# Shaping an Antibody Interface on a Cystatin Domain

A binder at this site must cover exposed nonpolar side chains and glycine-rich loops while accommodating the charged groups beside them. Burying the first kind of surface is generally favorable, but burying a charge costs hydration that a polar partner must repay. The target is a cystatin domain-containing protein from the sea star order Valvatida, and the binder is an antibody Fv.

Target sequence: MANTKGTPGGWSDPMPATPKIQGYADAVKPQVQEALGKDFAVYKAVLYIEQVVAGMNYKIKINVGGTNFIHVLLFVSLQGLVEFNQAWGGLKEDDPLEPPK

Starting Fv: VH: QVQLVQSGAEVKKPGASVKVSCKASGYTLTSFYIHWVRQAPGQRLEWMGWIIAFIGVTKYSQKFQGRVTITRDTSASTAYMELSSLRSEDTAVYYCAGYSIGSYSVGGLEYWGQGTLVTVSS VL: DIQMTQSPSTLSASVGDRVTITCRASQSIFGELAWYQQKPGKAPKLLIYDASNLQSGVPSRFSGSGSGTEFTLTISSLQPDDFATYYCQQNYLFTYTFGQGTKVEIK

In silico complex, binder last:
Amino acid sequence: MANTKGTPGGWSDPMPATPKIQGYADAVKPQVQEALGKDFAVYKAVLYIEQVVAGMNYKIKINVGGTNFIHVLLFVSLQGLVEFNQAWGGLKEDDPLEPPK
Amino acid sequence: QVQLVQSGAEVKKPGASVKVSCKASGYTLTSFYIHWVRQAPGQRLEWMGWIIAFIGVTKYSQKFQGRVTITRDTSASTAYMELSSLRSEDTAVYYCAGYSIGSYSVGGLEYWGQGTLVTVSS
Amino acid sequence: DIQMTQSPSTLSASVGDRVTITCRASQSIFGELAWYQQKPGKAPKLLIYDASNLQSGVPSRFSGSGSGTEFTLTISSLQPDDFATYYCQQNYLFTYTFGQGTKVEIK
């Protein structure tokens, strides 16, 4: 079953990134770079989806230069700890930001 | 459409407990963050805590930690706030308030109950 | 412990005045700030969320701005219905803190 916006435990529709979302993305950037084997001079969050848990899961679409994009999955605990989960590289702007499988 | 309806006013003696209910209609409780906010006469709003109704996870304000318990009964579409060891300074209007999960990311409390006056007097 | 400080505490104004209320956070909350209006005997009403977004059904004379630690609520032309107490509220990192309020009174 696909998650939809507005259901318990579901993921939101895509939303424009905010300074808070950029801050979370920045916090895990070293782990993202290690996971993808690349250093990113350009690293700008553009969209995100979120899932309410005991804390918050975020999946973030990030421009890494020109037409190149990555997605990053991370978790923010109720105490504010930011935890890297997974990254996907080699994406384009129109690759949809979808709930992780 | 969404309505939060609270239980009626209560009068309590110091040292007692009070449990205020907040029934959601027009939307399922499991789709809500439910907050409890109080206001003593002439005073500011004070956030007490919240519950994520579908998983039962709570977070409490530091001021009320140890005295407040927030629960829910999803089958009754109702959240509860219980405040123990009451004192006269706990005399206040207690509001439930919330917003639906999956709404546009609203950090504000969109829906408010009518308030429940709790009076603590000897 | 994020503290929210509003100024002024009380403001006297006339119908038609431009009113500005400020709210300062003790640390950055990015844009995680809401504004509420409350009239005596009534529950608060959400006006602004995410610092600058107008809640549905709120008159366009209300606007919000700011980010980080400094925020403002502006009423461009005060109306009789706008005499009330206004609260800011942060919602950063799963905690909520209200400012002490600003009462807007008839001059």

All structures and effects on binding here are judgments drawn from computer predictions, and none is measured. Antibody residues are labeled VH or VL and numbered sequentially along each chain; unlabeled residues belong to the target. Each variant is compared with the parent sequence, the best design up to that point.

## The aromatic contacts and CDR-H3

The first variant combines VH Y33M/F54Y/S103Y with VL L93M, and predicted binding is greatly reduced. In the parent, VH Tyr33 rests on Val52, VH Phe54 covers Pro8, Gly9 and Val52, VH Ser103 grazes Lys5, and VL Leu93 meets Gly80. The variant has no reliable docked structure. Disturbing both rings around Val52 is a plausible cause.

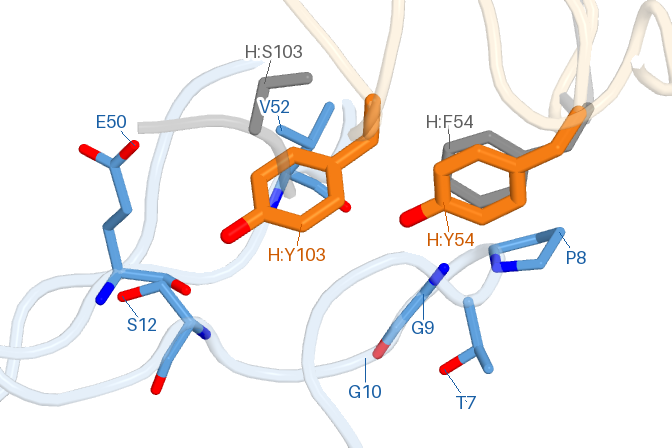
VH S103Y/F54Y laid onto the parent pose near Pro8, Gly9, Glu50 and Val52, with old side chains gray, new ones orange and target residues blue. Only one of the repeated predictions is pictured each time, with dashes for its possible hydrogen bonds; the text counts only contacts that most of the models share.

VH Y27Q with VL E32D/F94S is expected to be a much weaker binder. VH Tyr27 has no steady contact, but VL Glu32 forms a salt bridge with Lys20, and VL Phe94 lies against Gly55, Ser77 and Leu78. A shorter acid and a missing ring could weaken both sites, although the variant's placement is too uncertain to tell.

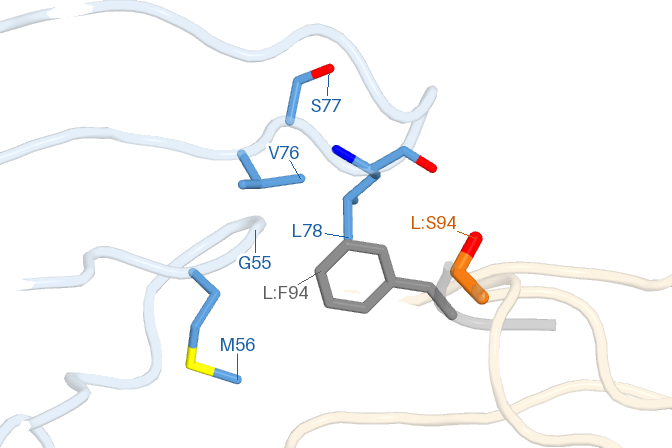
VL F94S laid onto the parent pose near Gly55, Ser77 and Leu78.

With VH S31D/G102L/S105H, predicted binding is essentially unchanged. All three positions start with glancing contacts. VH Asp31 stays peripheral, VH Leu102 reaches Thr7 and Pro8, and VH His105 meets Met15 and hydrogen-bonds to Tyr48. The added contacts bring no net benefit, and the parent is kept.

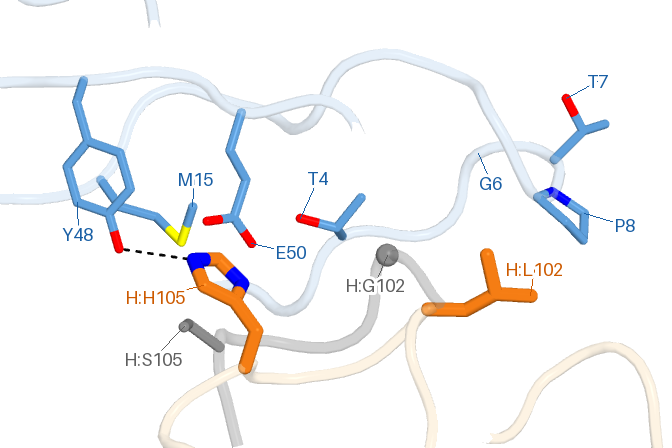
VH G102L/S105H near Thr7, Pro8, Met15 and Tyr48.

Computed binding goes down sharply for VH S103D/Y104F with VL F94N. No dependable pose emerges. The mutations put a charge at a marginal contact, remove the hydroxyl from the ring touching Met15, and again replace VL Phe94 with a small polar residue. That recurrence suggests its ring matters.

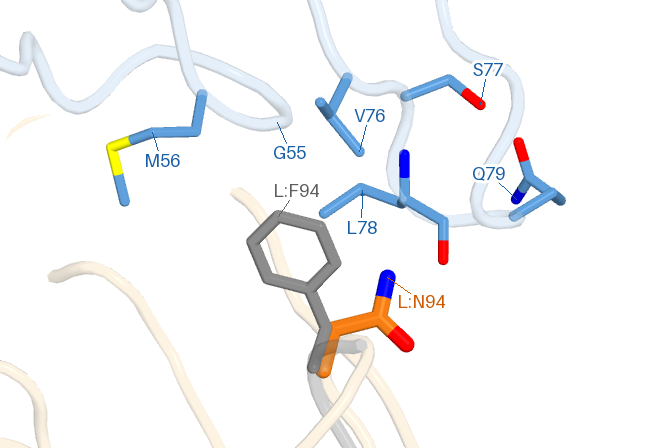
VL F94N laid onto the parent pose near Gly55, Ser77 and Leu78.

VH S105D alone improves predicted binding and becomes the parent sequence. The serine only brushes Tyr48 and Glu50, and the aspartate makes no persistent contact in this model. Attraction to Lys20 is conceivable, but the contacts do not explain the gain.

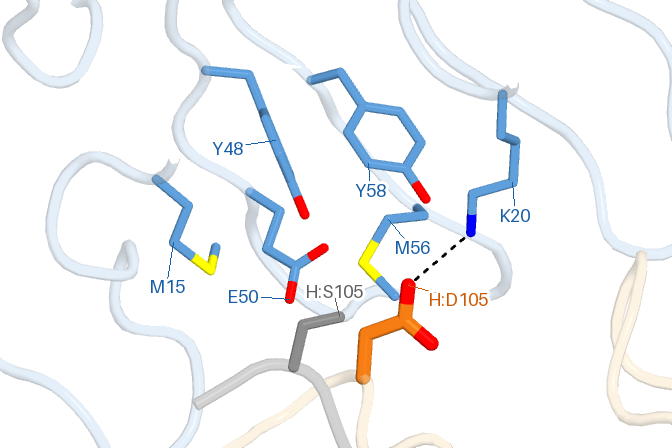
VH S105D near Lys20, Tyr48, Glu50 and Tyr58.

## The rim and the Val52 patch

VH T30V/D105H with VL L93H is predicted to bind far more weakly, and its orientation is unresolved. VH Thr30 barely reaches Pro8, so suspicion falls on losing the new aspartate or placing a polar ring against Gly80. VH His105 was tolerated earlier, which makes the VL mutation worth suspecting.

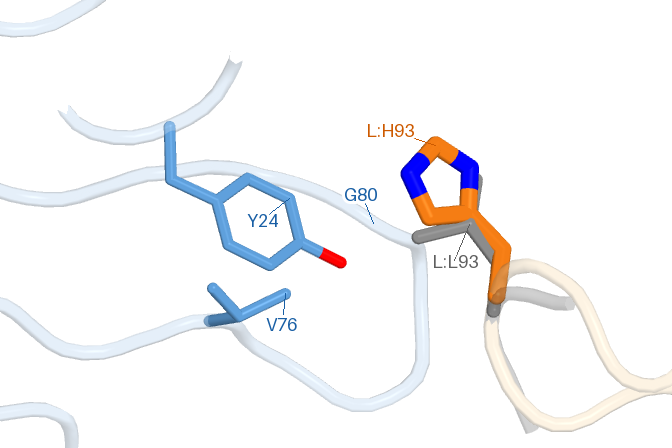
VL L93H near Tyr24, Val76 and Gly80.

VH Y33D/F54M with VL F30Q also lowers computed binding steeply. It removes the rings covering Val52 and Pro8, along with the one against Pro19 and Lys20, and no credible complex remains. Aspartate is likely a poor neighbor for Val52, which cannot compensate a buried charge.

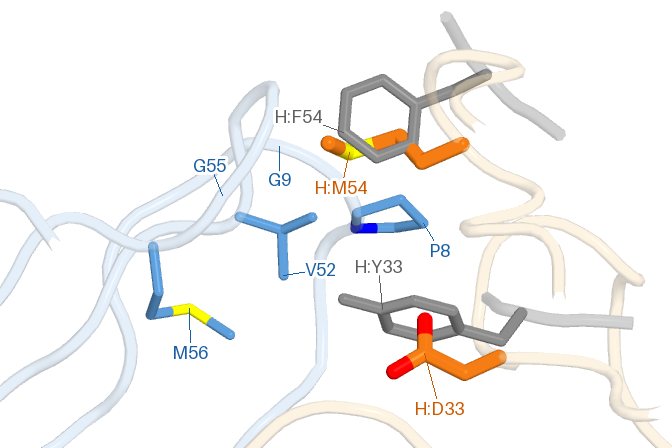
VH F54M/Y33D near Pro8, Gly9 and Val52.

VH T30Q/I55N/G102K is expected to be a stronger binder and is carried forward. VH Gln30 skims Pro8 as threonine did, while VH Asn55 loosens the isoleucine's contact with Val53. VH Lys102 trades glycine's backbone hydrogen bond to Lys5 for light contact with Thr4, Lys5 and Gly6. Polar residues may suit this rim, though the contacts offer no clear reason for the improvement.

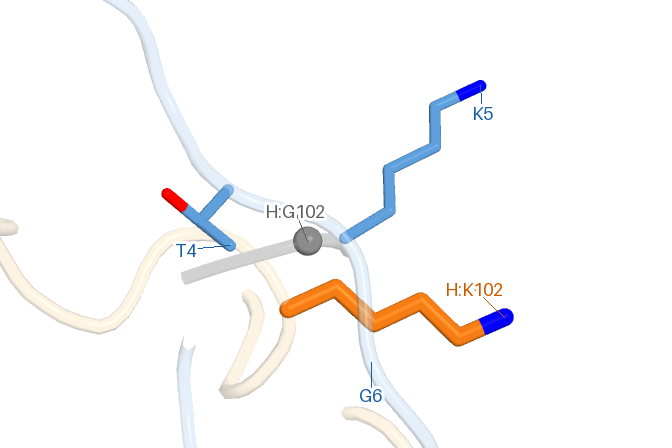
VH G102K near Thr4, Lys5 and Gly6.

Predicted binding improves again with VH S31D/Y99Q and VL N91D, giving a new parent sequence. VH position 31 still only grazes Pro8, and the other two lack steady contacts before and after. Elsewhere, VH Ile101 gains Pro8 and VH Ser103 gains Met15, while VH Tyr104 loses Glu50. The effect may therefore be indirect, through the shape of CDR-H3.

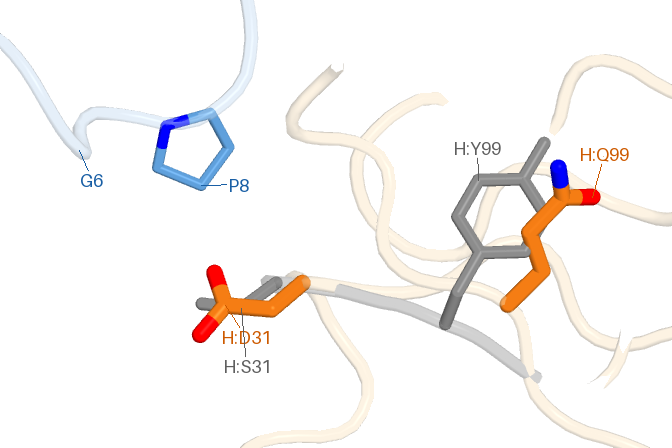
VH S31D/Y99Q near Gly6 and Pro8.

## The Lys20 helix and neighboring loops

VH V57M/Y104Q with VL F30T/E32D is predicted to bind much more weakly and cannot be placed with confidence. The parent uses VH Val57 against Ala54, VH Tyr104 against Lys5 and Met15, and both VL residues against Lys20. Altering these together may remove too much support.

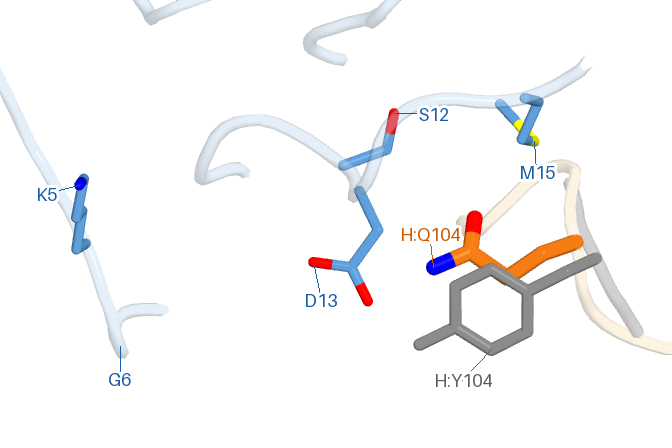
VH Y104Q near Lys5, Ser12 and Met15.

VL F30Y leaves predicted binding about the same. Tyrosine covers Pro19 and Lys20 just as phenylalanine does, and VH Ser103 gains a backbone hydrogen bond with Glu50. The extra hydroxyl appears harmless but is not adopted.

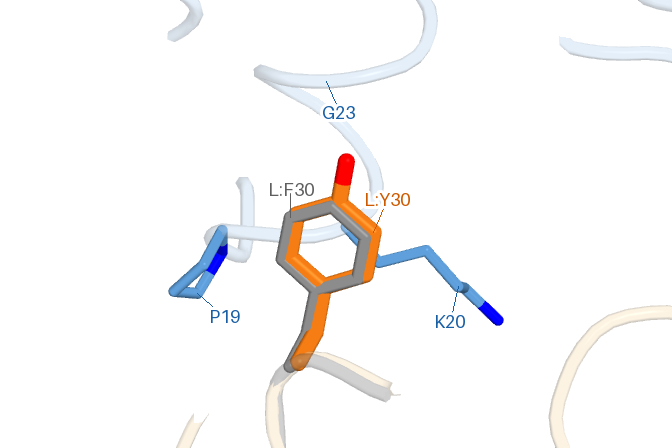
VL F30Y near Pro19, Lys20 and Gly23.

Computed binding likewise holds level for VH Q30T/Q99R/S103P with VL F30Y, so the parent stands. VH position 30 stays marginal and position 99 remains out of steady contact. VH Pro103 keeps Met15 and exchanges serine's hydrogen bond to Glu50 for close contact with Glu50 and Ser12, while VL Tyr30 extends to Gly23. That hydrogen bond seems dispensable here.

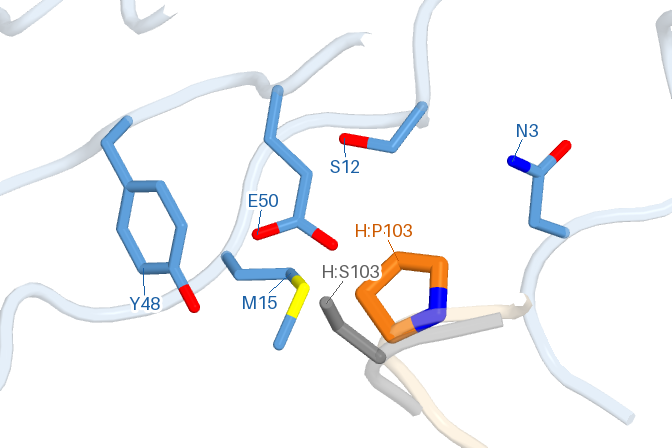
VH S103P near Ser12, Met15 and Glu50.

VH N55S with VL F30L/L93N markedly reduces predicted binding, leaving no trustworthy pose. VH Asn55 hardly contacts Val53, so the likelier causes are the lost ring over Pro19 and Lys20 or the polar amide facing Gly80.

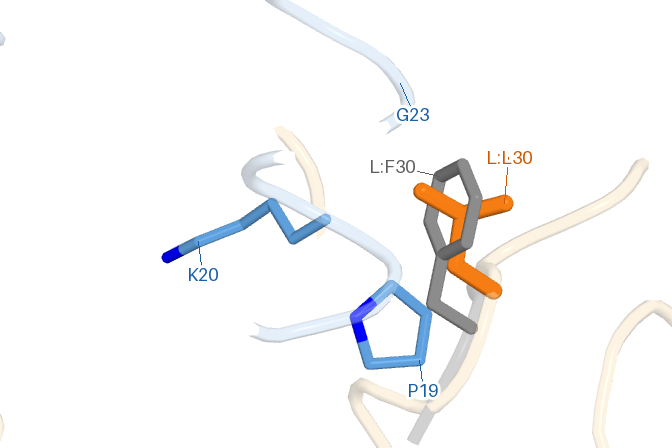
VL F30L near Pro19, Lys20 and Gly23.

VH F54L with VL Y92N/L93M is expected to be a far weaker binder, again without a settled orientation. It removes the rings against Pro8 and Lys20 and changes the Gly80 contact. Leucine preserves hydrophobicity but may not replace the flat face that VH Phe54 presents to Pro8 and Gly9.

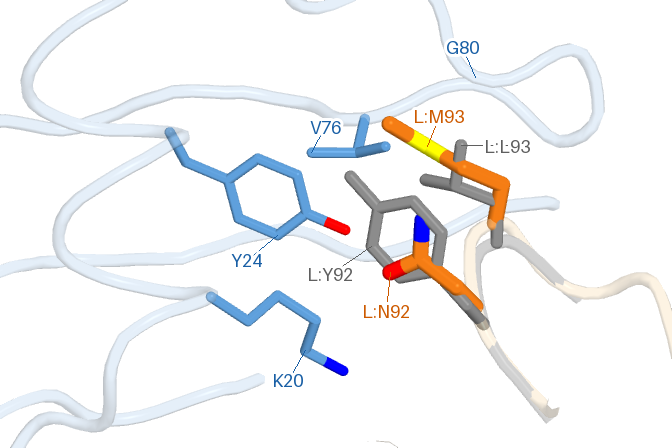
VL L93M/Y92N near Lys20, Tyr24 and Gly80.

## The strand surface and its borders

VH Y33F/I101T/S103H with VL L93I is predicted to bind more tightly and becomes the parent sequence. VH Phe33 sits firmly on Val52, which the tyrosine had come to touch only lightly, and VH Thr101 shifts from isoleucine's Pro8 contact to Val52. VH His103 gives up Met15 and the hydrogen bond to Glu50, while VL Ile93 retains Gly80. VH Tyr104 gains Met56 and a backbone hydrogen bond with Glu50, and VH Gln30 closes on Pro8. Better enclosure of Val52 is a reasonable explanation, though no mutation is isolated.

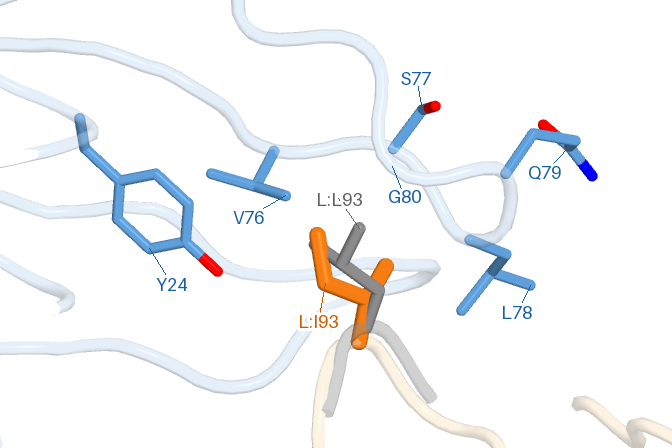
VL L93I near Tyr24, Val76 and Gly80.

With VH T58Y/T101L/D105I and VL I93Q, computed binding goes down substantially. In the parent, VH Asp105 now forms a salt bridge with Lys20, contacts Tyr48, and hydrogen-bonds with Tyr58 and, through backbone, with Glu50, despite the nearby like charge. Isoleucine keeps only nonbonded contact with Glu50. VH Tyr58 still skims Leu78, VH Leu101 retains Val52, and VL Gln93 adds a hydrogen bond to the Gly80 backbone. Other VH contacts with Pro8, Met15 and Glu50 disappear. Losing the aspartate's polar network is the most plausible cause.

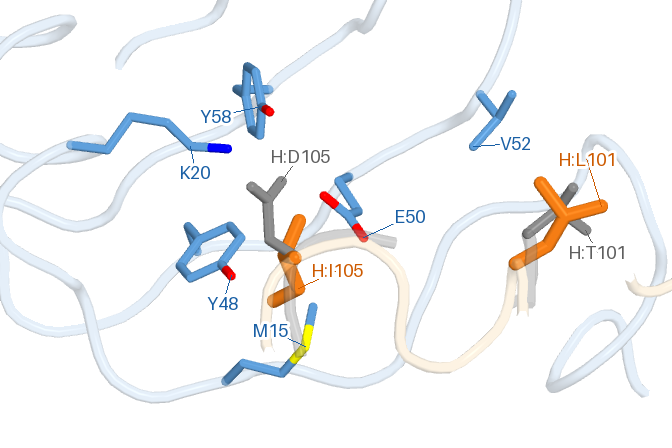
VH D105I/T101L near Lys20, Tyr48, Glu50, Val52 and Tyr58.

VL F30P leaves predicted binding effectively unchanged and is not retained. Proline still meets Pro19 and Lys20. VL Ile93 gains Gln79, while VL Tyr92 loses Lys20 and VL Phe94 loses Ser77. Aromaticity thus appears unnecessary at VL position 30.

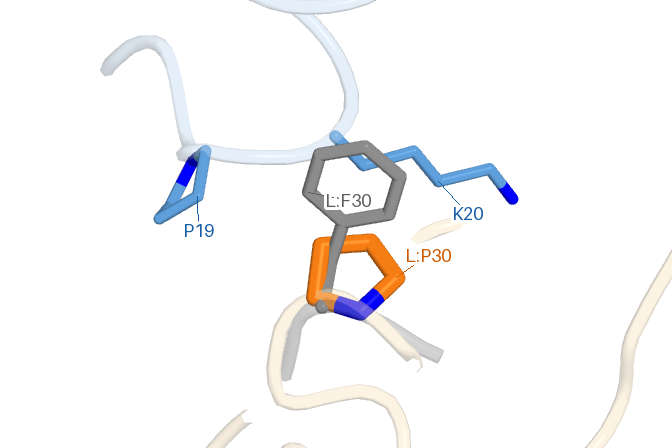
VL F30P near Pro19 and Lys20.

## What the target asks of a binder

The best design carries VH T30Q/S31D/Y33F/I55N/Y99Q/I101T/G102K/S103H/S105D and VL N91D/L93I. Its interface is modeled with confidence, and its predicted binding is much stronger than that of the starting Fv.

Final Fv: VH: QVQLVQSGAEVKKPGASVKVSCKASGYTLQDFFIHWVRQAPGQRLEWMGWIIAFNGVTKYSQKFQGRVTITRDTSASTAYMELSSLRSEDTAVYYCAGQSTKHYDVGGLEYWGQGTLVTVSS VL: DIQMTQSPSTLSASVGDRVTITCRASQSIFGELAWYQQKPGKAPKLLIYDASNLQSGVPSRFSGSGSGTEFTLTISSLQPDDFATYYCQQDYIFTYTFGQGTKVEIK

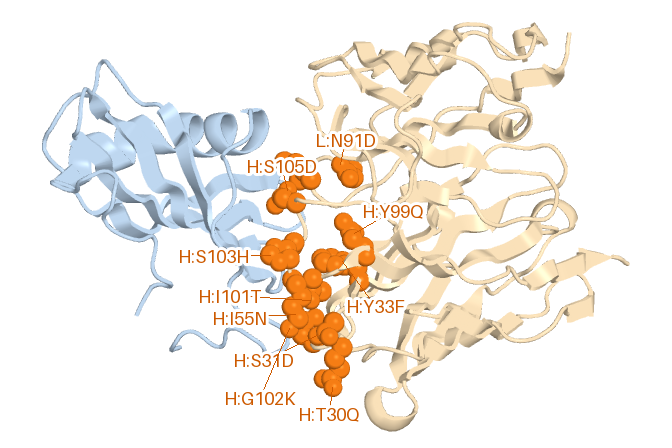
The final complex, with the target pale blue, the binder pale orange and side chains that differ from the start as orange spheres.

The predictions favor nonpolar cover for two regions. Around Pro8, Gly9 and Val52, it comes from aromatic VH Phe33 and Phe54, supported by VH Ile52 and Thr101. Along Gly55, Met56 and Ser77 through Gly80, it comes from VL Phe94, branched VL Ile93 and VH Trp50, with VH Lys59 hydrogen-bonding to the Leu78 backbone.

Lys20 is best served by acidic partners, VL Glu32 and VH Asp105, the latter also engaging Tyr58 and Glu50 beside VH Tyr104. VL position 30 accepts phenylalanine, tyrosine or proline against Pro19, and rim positions such as VH 30, 31, 55 and 102 accept polar residues.

The predictions argue against replacing VH Phe54, VH Tyr104 or VL Phe94, shortening VL Glu32, making VL position 93 polar, or giving up VH Asp105. These cautions come from combined mutations, so each position's share remains uncertain.